The starting design is an 80-residue minibinder, two helices joined by a loop, set against S-protein homolog 27-like from Proteaceae.

Target: MVEGNILFKWVMEKRTDKLTTEPFKHRMGGFRSIIPVLIIVAVMMEYSPPWVCGCSFLTPRIHVRVQNKLGEGKRLYLHCASRDDDLGKHSLDFNQVFTWTFCRNFSMSTIFYCDFSYARDGINVSTHGAVYYGERDECTDCTDLVQPQGVYVADTKNPSHSALVAIWP

Starting binder: GLSEEEQMKYLKIVLKNFFIYQDFKMMVLQKKAAVERNKGKFSKEKIKEREKEVKEKEKILEKMKIALKKFILEIILMIL

The predicted pose of the binder on its target:
Amino acid sequence: MVEGNILFKWVMEKRTDKLTTEPFKHRMGGFRSIIPVLIIVAVMMEYSPPWVCGCSFLTPRIHVRVQNKLGEGKRLYLHCASRDDDLGKHSLDFNQVFTWTFCRNFSMSTIFYCDFSYARDGINVSTHGAVYYGERDECTDCTDLVQPQGVYVADTKNPSHSALVAIWP
Amino acid sequence: GLSEEEQMKYLKIVLKNFFIYQDFKMMVLQKKAAVERNKGKFSKEKIKEREKEVKEKEKILEKMKIALKKFILEIILMIL
């Protein structure tokens, strides 16, 4: 885990820059106590800026997109939810996208499930799958393509490496 | 007093725990916001259960804050 070391490295580099240029100094001036940094941390715990809303430095913001790729004239109905959030019922025309964001936290693994349905040759077919699953998905910008052959998730920036999410009956 | 090396060791521990605290705080805030967003979508019973979970996590968060601040104070006193 290196993220916690970034602030520590900055503090160490500032101190060592001063120390390496003065080999014969006695104890004064060159090293400043860590007390000011400790006070800053304590203050930040009380008055944490109201902004860092949602995502910490250590946990990325995740973007999930679900796109209807069933074909022209095929309207996709979907209902997506996690344990904590019901994203509601939506419908998408061909190529339309439903998207949302959330923060992946170290202490929990988020899963979003979707129920999908559409009319295939006049008959309603439905399926269900995990369109995002933190233990499976490495993407921070993830696209789920809902196709006649199945539902597939990929990193939006690397779509050639997709994973199967759901199959149609 | 503490040597420079001892101070840096303690600073590393404090920073590690500060980031753990902030990550847990973010999770609690996210769950609290989710409860509000989903009022009317979840049953009143489920909302009450989620509110209870948030309150329990808020108590843990407060304990973490108090413990880390106490540790910081102890380090300051050792330096002084």
């Amino acid at each position: 885990m290196v993220e916690g070391n970034i602030l520590f490295k900055w503090v160490m580099e500032k101190r060592t820059d001063k120390l390496t240029t003065e080999p014969f100094k006695h104890r004064m001036g060159g090293f400043r106590s860590i007390i000011p940094v400790l006070i800053i941390v304590a203050v930040m715990m009380e008055y944490s800026p109201p902004w860092v809303c949602g995502c910490s430095f250590l946990t990325p913001r995740i973007h999930v997109r679900v796109q209807n790729k069933l074909g022209e004239g095929k309207r996709l109905y979907l209902h997506c939810a996690s344990r904590d959030d019901d994203l509601g019922k939506h419908s998408l025309d061909f190529n339309q996208v439903f998207t949302w964001t959330f923060c992946r936290n170290f202490s929990m693994s988020t899963i979003f499930y979707c129920d999908f349905s559409y009319a295939r040759d006049g008959i309603n077919v439905s399926t269900h799958g995990a369109v995002y699953y933190g233990e499976r998905d490495e993407c921070t910008d993830c696209t789920d393509l809902v196709q006649p052959q199945g539902v597939y998730v990929a990193d939006t920036k690397n779509p050639s490496h997709s994973a199967l999410v759901a199959i149609w009956p | 007093g503490l040597s420079e090396e001892e101070q840096m060791k303690y600073l590393k521990i404090v920073l590690k725990n500060f980031f753990i605290y902030q990550d847990f705080k973010m999770m609690v805030l996210q769950k609290k916001a989710a409860v509000e967003r989903n009022k009317g979508k979840f049953s009143k019973e489920k909302i009450k259960e989620r509110e209870k979970e948030v309150k329990e996590k808020e108590k843990i968060l407060e304990k973490m804050k108090i413990a880390l601040k106490k540790f910081i104070l102890e380090i300051i006193l050792m330096i002084l």

The binder's helices lie along a hydrophobic stretch of the target, from Phe31 to Met45, with binder Lys65 and Lys69 pairing with target Glu46. The end bearing the connecting loop meets a charged target loop, Arg83 to Asp86. All structures and binding outcomes here come from computation, not experiment. Each round alters the parent, the best design so far.

Round 1 makes E4S, L15E and I76S. In the parent, Glu4 rests on target Phe31, Leu15 grazes target Val41, and Ile76 packs against target Ile35 and Leu38. If these changes are made, the binder is predicted to bind worse, so the parent stays. The pose shifts, positions 4 and 15 hold no steady contact, and Ser76 only brushes its partners, probably too small and polar for this surface.

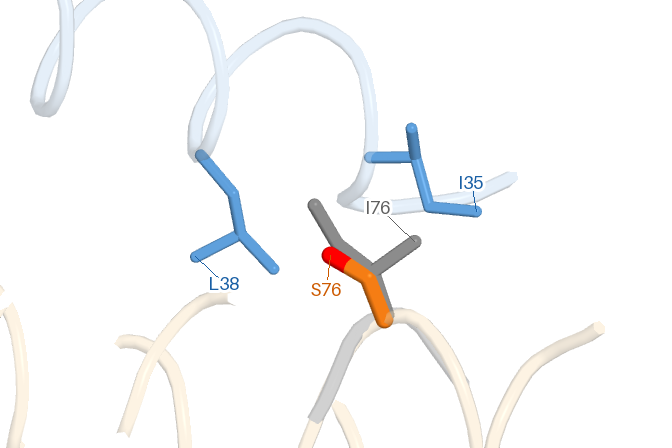
I76S near target Ile35 and Leu38, with the old side chain gray, the new one orange and target residues blue. Each close-up shows one of several predicted models, with close polar atoms joined by dashes; the text follows the consensus of the predictions, so the two can differ.

Round 2 pairs K12S with R50Q. Binder Lys12 has no steady partner, while Arg50 lies against target Arg83 and hydrogen-bonds to its backbone. Once both are in the sequence, predicted affinity is far lower, and they are dropped. Neither new residue engages, the pose moves, and binder Asn38 lets go of target Asp85, suggesting a wider loosening at the charged loop.

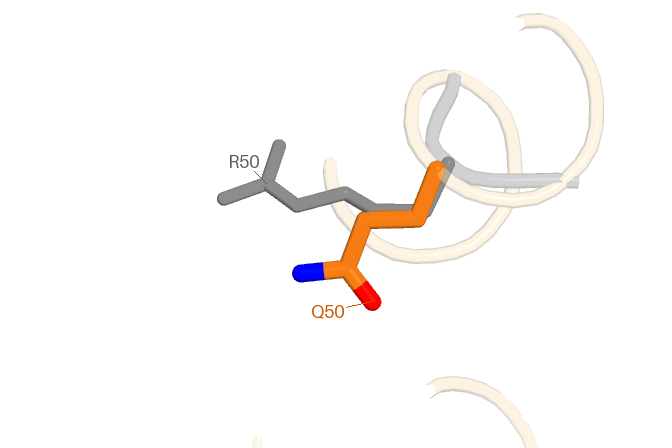
R50Q, with no target residue close enough to draw.

Round 3 brings M8D, F18Y and R37K. Binder Met8 touches target Phe31, Phe18 sits on target Val41, Met44 and Met45, and Arg37 forms a salt bridge with target Asp85. Under these changes, modelled binding is worse, and the parent stands. Tyr18 keeps the same partners in a shifted pose, but Asp8 disengages and Lys37 scarcely reaches the aspartate, the likelier costs.

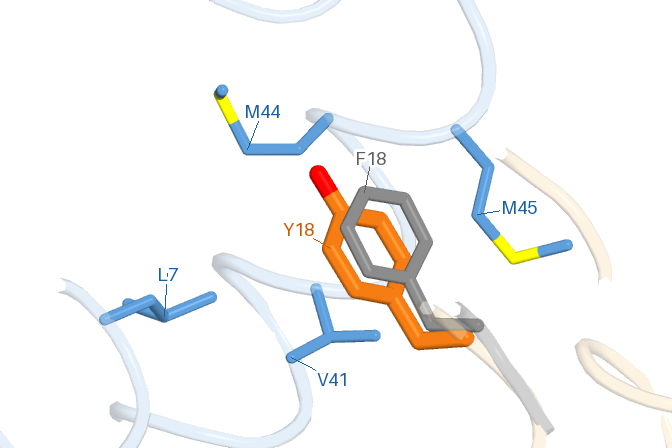
F18Y among target Leu7, Val41, Met44 and Met45.

Round 4 tries F18W, F19V and N38A. Besides Phe18 on its hydrophobic patch, this involves binder Phe19, which skims target Leu58, and Asn38, which hydrogen-bonds to target Asp85 and the backbone on either side. Per the model, binding moves sharply downward, and the set is discarded. No reliable pose emerges. Alanine cannot make those hydrogen bonds and tryptophan may crowd the patch, but the effects cannot be separated.

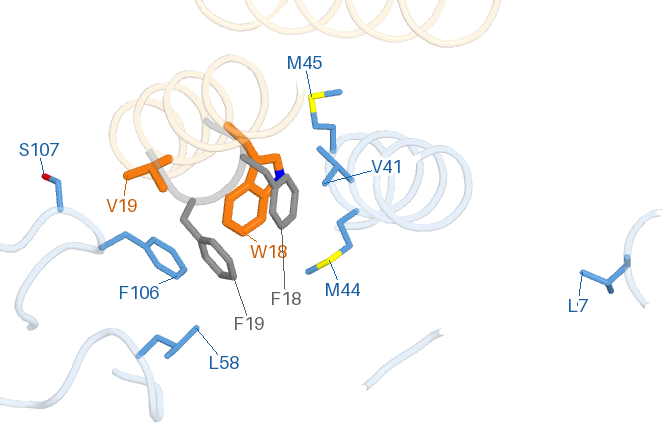
F18W and F19V, with target Val41, Met44, Met45, Leu58 and Phe106.

Round 5 combines Q7E, E53A and L80P. Binder Gln7 packs against target Phe31 and Ile34, hydrogen-bonding to the latter's backbone; Glu53 pairs with target Arg83, and Leu80 touches target Ile35. If these are made, the binder is expected to bind far worse, so none is kept. Again the placement is uncertain, perhaps because contacts at both ends of the interface are disturbed together.

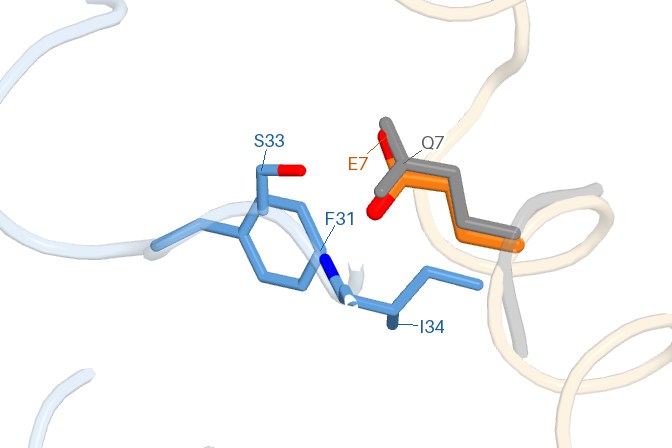
Q7E laid onto the parent's pose, beside target Phe31, Ser33 and Ile34.

Round 6 makes D23S, N38Q and R50E. Binder Asp23 rests on target Phe106, while Asn38 and Arg50 hold the charged loop. Once these are in, computed affinity is much lower, and the parent remains. There is no trustworthy pose to inspect, though the longer Gln38 might misplace its amide and Glu50 might be repelled by the target's aspartates.

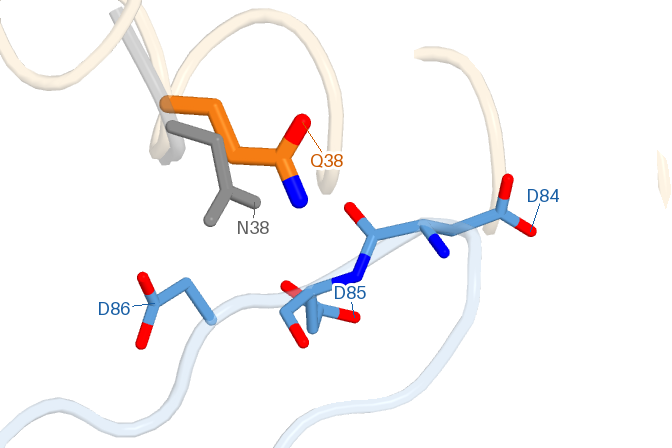
N38Q laid onto the parent's pose, beside target Asp84, Asp85 and Asp86.

Round 7 introduces N17L and Q30R. Binder Asn17 has no steady contact, and Gln30 only brushes target Gly54, Cys103 and Asn105. Under this pair, predicted binding is better, and the variant becomes the parent. The pose shifts as Leu17 settles on target Phe8, Val11 and Met12, and Arg30 on target Cys103. Binder Ile13, Lys16 and Ile20 also meet the target's N-terminal helix, so the gain plausibly comes from covering more surface.

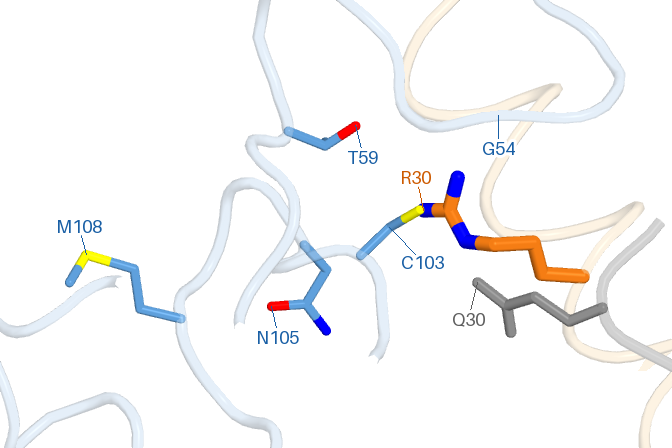
Q30R with target Gly54, Thr59, Cys103 and Asn105.

Round 8 tests F24R, M64L and L68W. Binder Phe24 lies on target Gly4 and Asn5, Met64 on target Asn5 and Phe8, and Leu68 on target Phe8 and Met45. Per the model, binding moves downward, and the changes are set aside. Arg24 turns to target Phe106, Leu64 disengages, and Trp68 keeps only target Met45. The combined retreat from the target's N-terminal region may be responsible.

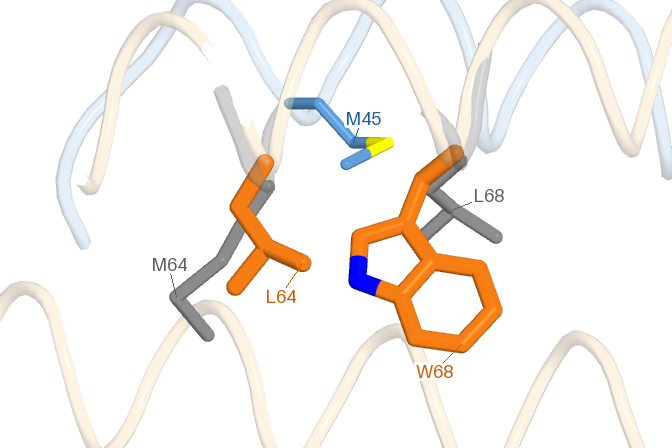
L68W and M64L, with target Met45.

Round 9 makes K31R and L68A. Binder Lys31 forms a salt bridge with target Asp84, and Leu68 spans target Phe8 and Met45. If both are made, the binder is predicted to bind worse, so the parent holds. Ala68 retains both partners, but Arg31 loses the salt bridge and sits near target Arg83, where like charges probably repel.

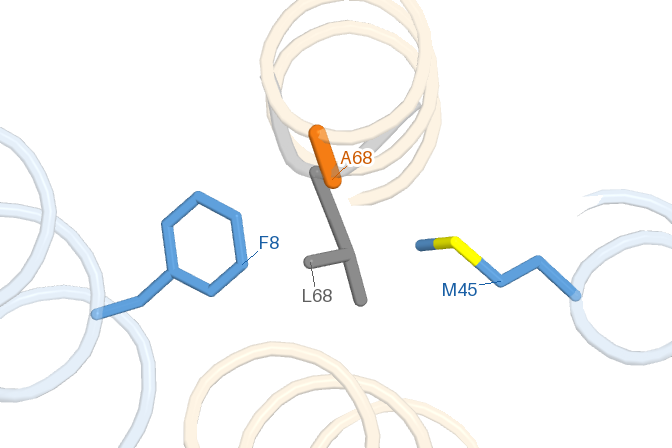
L68A beside target Phe8 and Met45.

Round 10 combines E6D, F19L and L68W. Binder Glu6 has no steady partner, Phe19 skims target Leu58, and Leu68 touches target Phe8 and Met45. Once these are in, predicted affinity is essentially unchanged, and the parent is retained. Asp6 and Leu19 behave like their predecessors, and Trp68 again touches only the methionine. Tryptophan is tolerable here, which points toward the other changes in round 8.

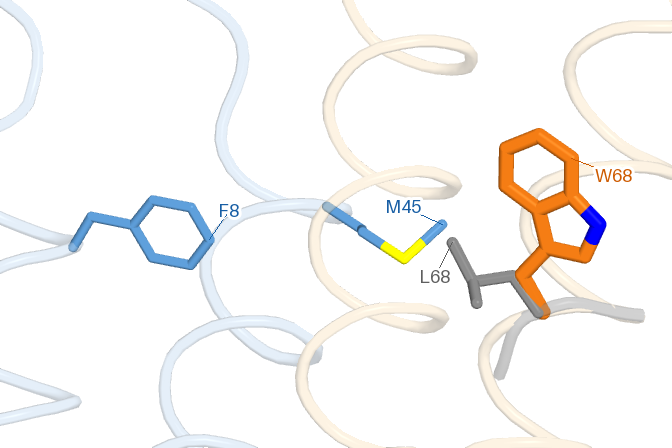
L68W with target Phe8 and Met45.

Round 11 pairs Y10L with R50Q. Binder Tyr10 packs against target Leu19, and Arg50 against target Arg83. Under these changes, modelled binding is far worse, and both are dropped. Leu10 keeps its contact, but Gln50 finds none, and binder Asn38 again loses target Asp85. The repetition suggests that losing contact at position 50 unsettles the neighbouring hydrogen bonds.

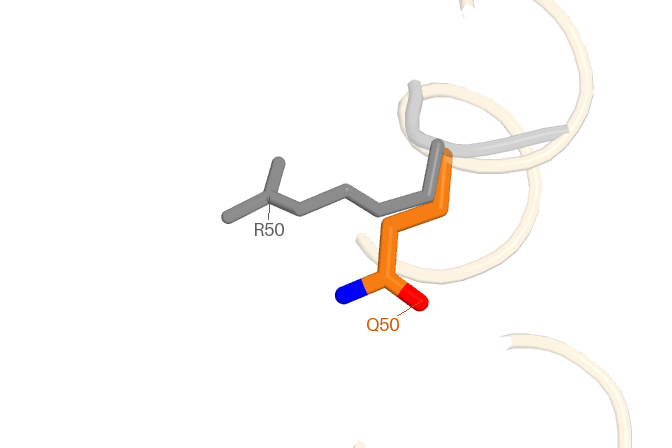
R50Q, with no target residue within drawing distance.

Round 12 tries K9L and A67I. Binder Lys9 grazes target Lys18, and Ala67 grazes target Phe8 and Met12. Per the model, binding moves neither up nor down to speak of, so the parent stays. Neither new side chain finds a steady partner. Some packing by binder Ile13, Lys16 and Leu17 also lapses, apparently at little cost.

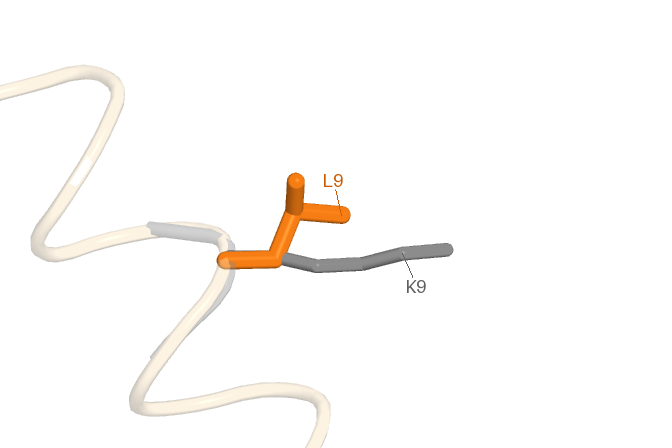
K9L, with no target residue near enough to show.

Round 13 makes R30Q and E53Q. Binder Arg30 rests on target Cys103, and Glu53 pairs with target Arg83. If these are made, the binder is expected to bind worse, and neither is carried forward. Gln30 merely brushes the target, and neutral Gln53 cannot form the salt bridge; either loss could matter.

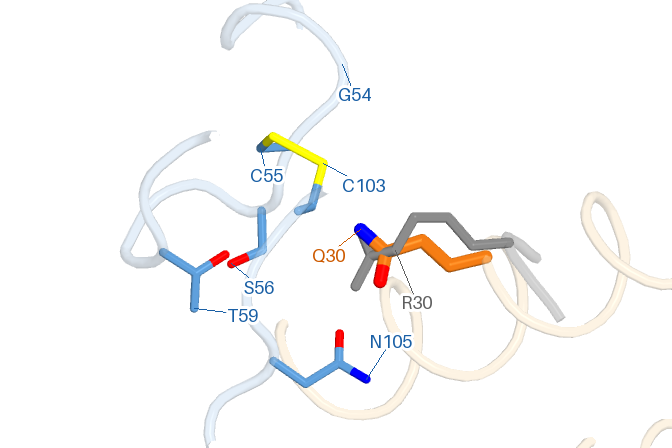
R30Q near target Gly54, Cys55, Cys103 and Asn105.

Round 14 brings F42R and I76R. Binder Phe42 covers the target loop from Arg83 to Asp86, and Ile76 touches target Ile35 and Leu38. Once both are in, computed affinity is lower, leaving the parent in place. Arg42 hydrogen-bonds to the backbone of target Ser82 and Arg83, but the ring's packing is gone and binder Lys41 releases target Asp86. Arg76 keeps only target Leu38. Both sites seem to prefer nonpolar bulk.

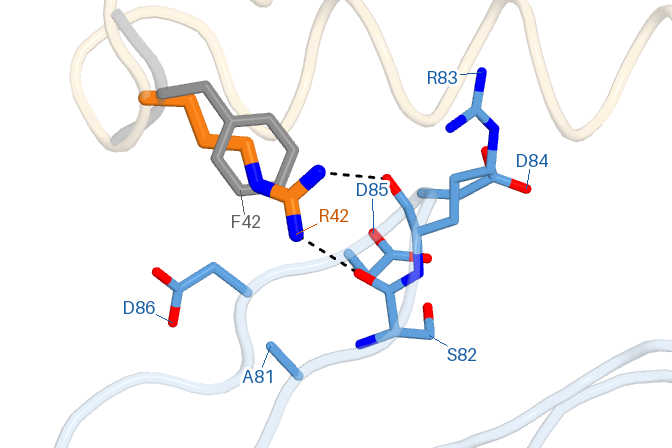
F42R against the target loop from Ala81 to Asp86.

Round 15 pairs L15Y with F19I. Binder Leu15 and Phe19 lightly touch target Val41 and Leu58, respectively. Under this pair, predicted binding is about the same, and the parent continues. Neither replacement makes steady contact, consistent with these positions contributing little in this parent.

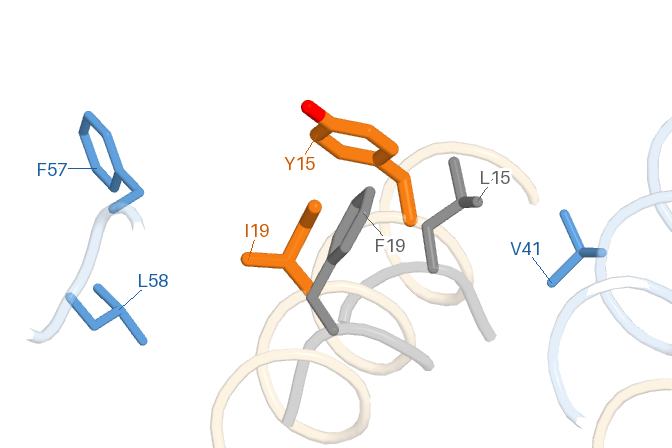
L15Y and F19I, with target Val41, Phe57 and Leu58.

Round 16 combines Y21L, D23S and M27E. Binder Tyr21 sits on target Met45, Asp23 now hydrogen-bonds to target Ser56 and touches Leu58, and Met27 has no steady partner. Per the model, binding moves upward, giving a new parent. Leu21 reaches both target Phe8 and Met45, while Ser23 keeps the aspartate's contacts and adds target Phe106. Glu27 packs against target Asn105 and hydrogen-bonds to the Phe106 backbone. Fuller engagement of that loop is a plausible reason, though no single change can take the credit.

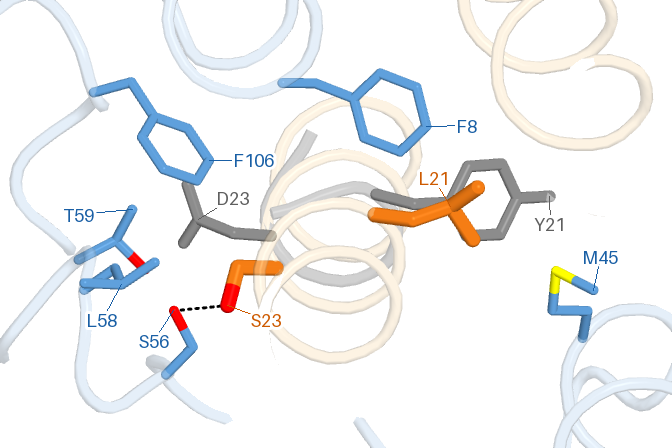
D23S and Y21L, with target Phe8, Met45, Ser56, Leu58 and Phe106.

Round 17 makes K46R, R50N and I60V. Binder Lys46 has no steady contact, and Ile60 touches target Asn5. Arg50 holds target Arg83 despite their like charges and now also pairs with target Asp84. If these are made, the binder is predicted to bind better, and all are kept. Asn50 hydrogen-bonds to both backbone and side chain of target Arg83, Arg46 also reaches that backbone, and Val60 only grazes the target. Unlike glutamine earlier, asparagine stays engaged, perhaps through its shorter reach or with help from Arg46.

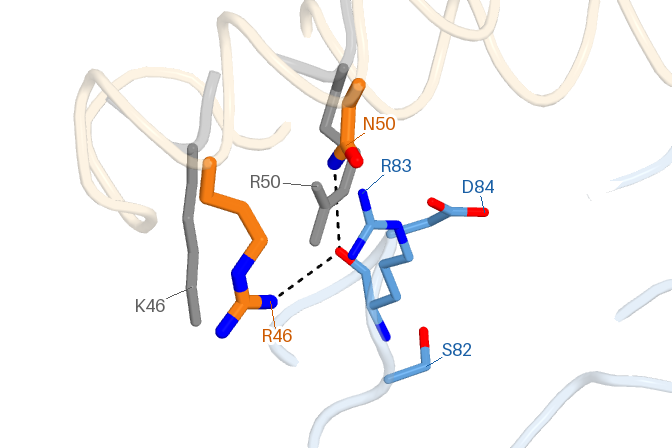
R50N and K46R beside target Ser82, Arg83 and Asp84.

That variant is the best overall, with a confidently modelled interface and predicted binding far better than the start's. It carries N17L, Y21L, D23S, M27E, Q30R, K46R, R50N and I60V.

Final binder: GLSEEEQMKYLKIVLKLFFILQSFKMEVLRKKAAVERNKGKFSKERIKENEKEVKEKEKVLEKMKIALKKFILEIILMIL

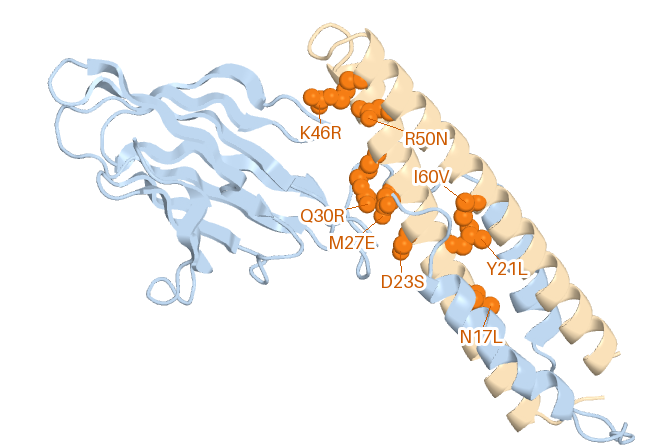
The final complex, target pale blue and binder pale orange, with side chains that differ from the start as orange spheres.

The predictions favor a binder that joins hydrophobic packing to precise polar contacts, though grouped changes leave individual contributions uncertain. Along the target's Phe31 to Met45 stretch, they favor nonpolar side chains such as binder Phe18, Ile72 and Ile76, with leucines at 17 and 21 extending the packing toward target Phe8 and Met45. Around target Ser56, Cys103 and Phe106, they favor a small hydroxyl at binder position 23 and long polar side chains at 27 and 30.

At the charged loop, the preferred binder offers Lys31 and Arg37 to the target's aspartates, Asn38 for hydrogen bonds, and Phe42 as an aromatic cover. Target Arg83 is best met by an acid at binder position 53 and hydrogen bonding from 46 and 50. The predictions argue against glutamine at 50, replacing Asn38, and polar residues at 76. Even conservative lysine and arginine swaps can cost a salt bridge, and extra hydrophobic bulk offers little where it does not reach the target.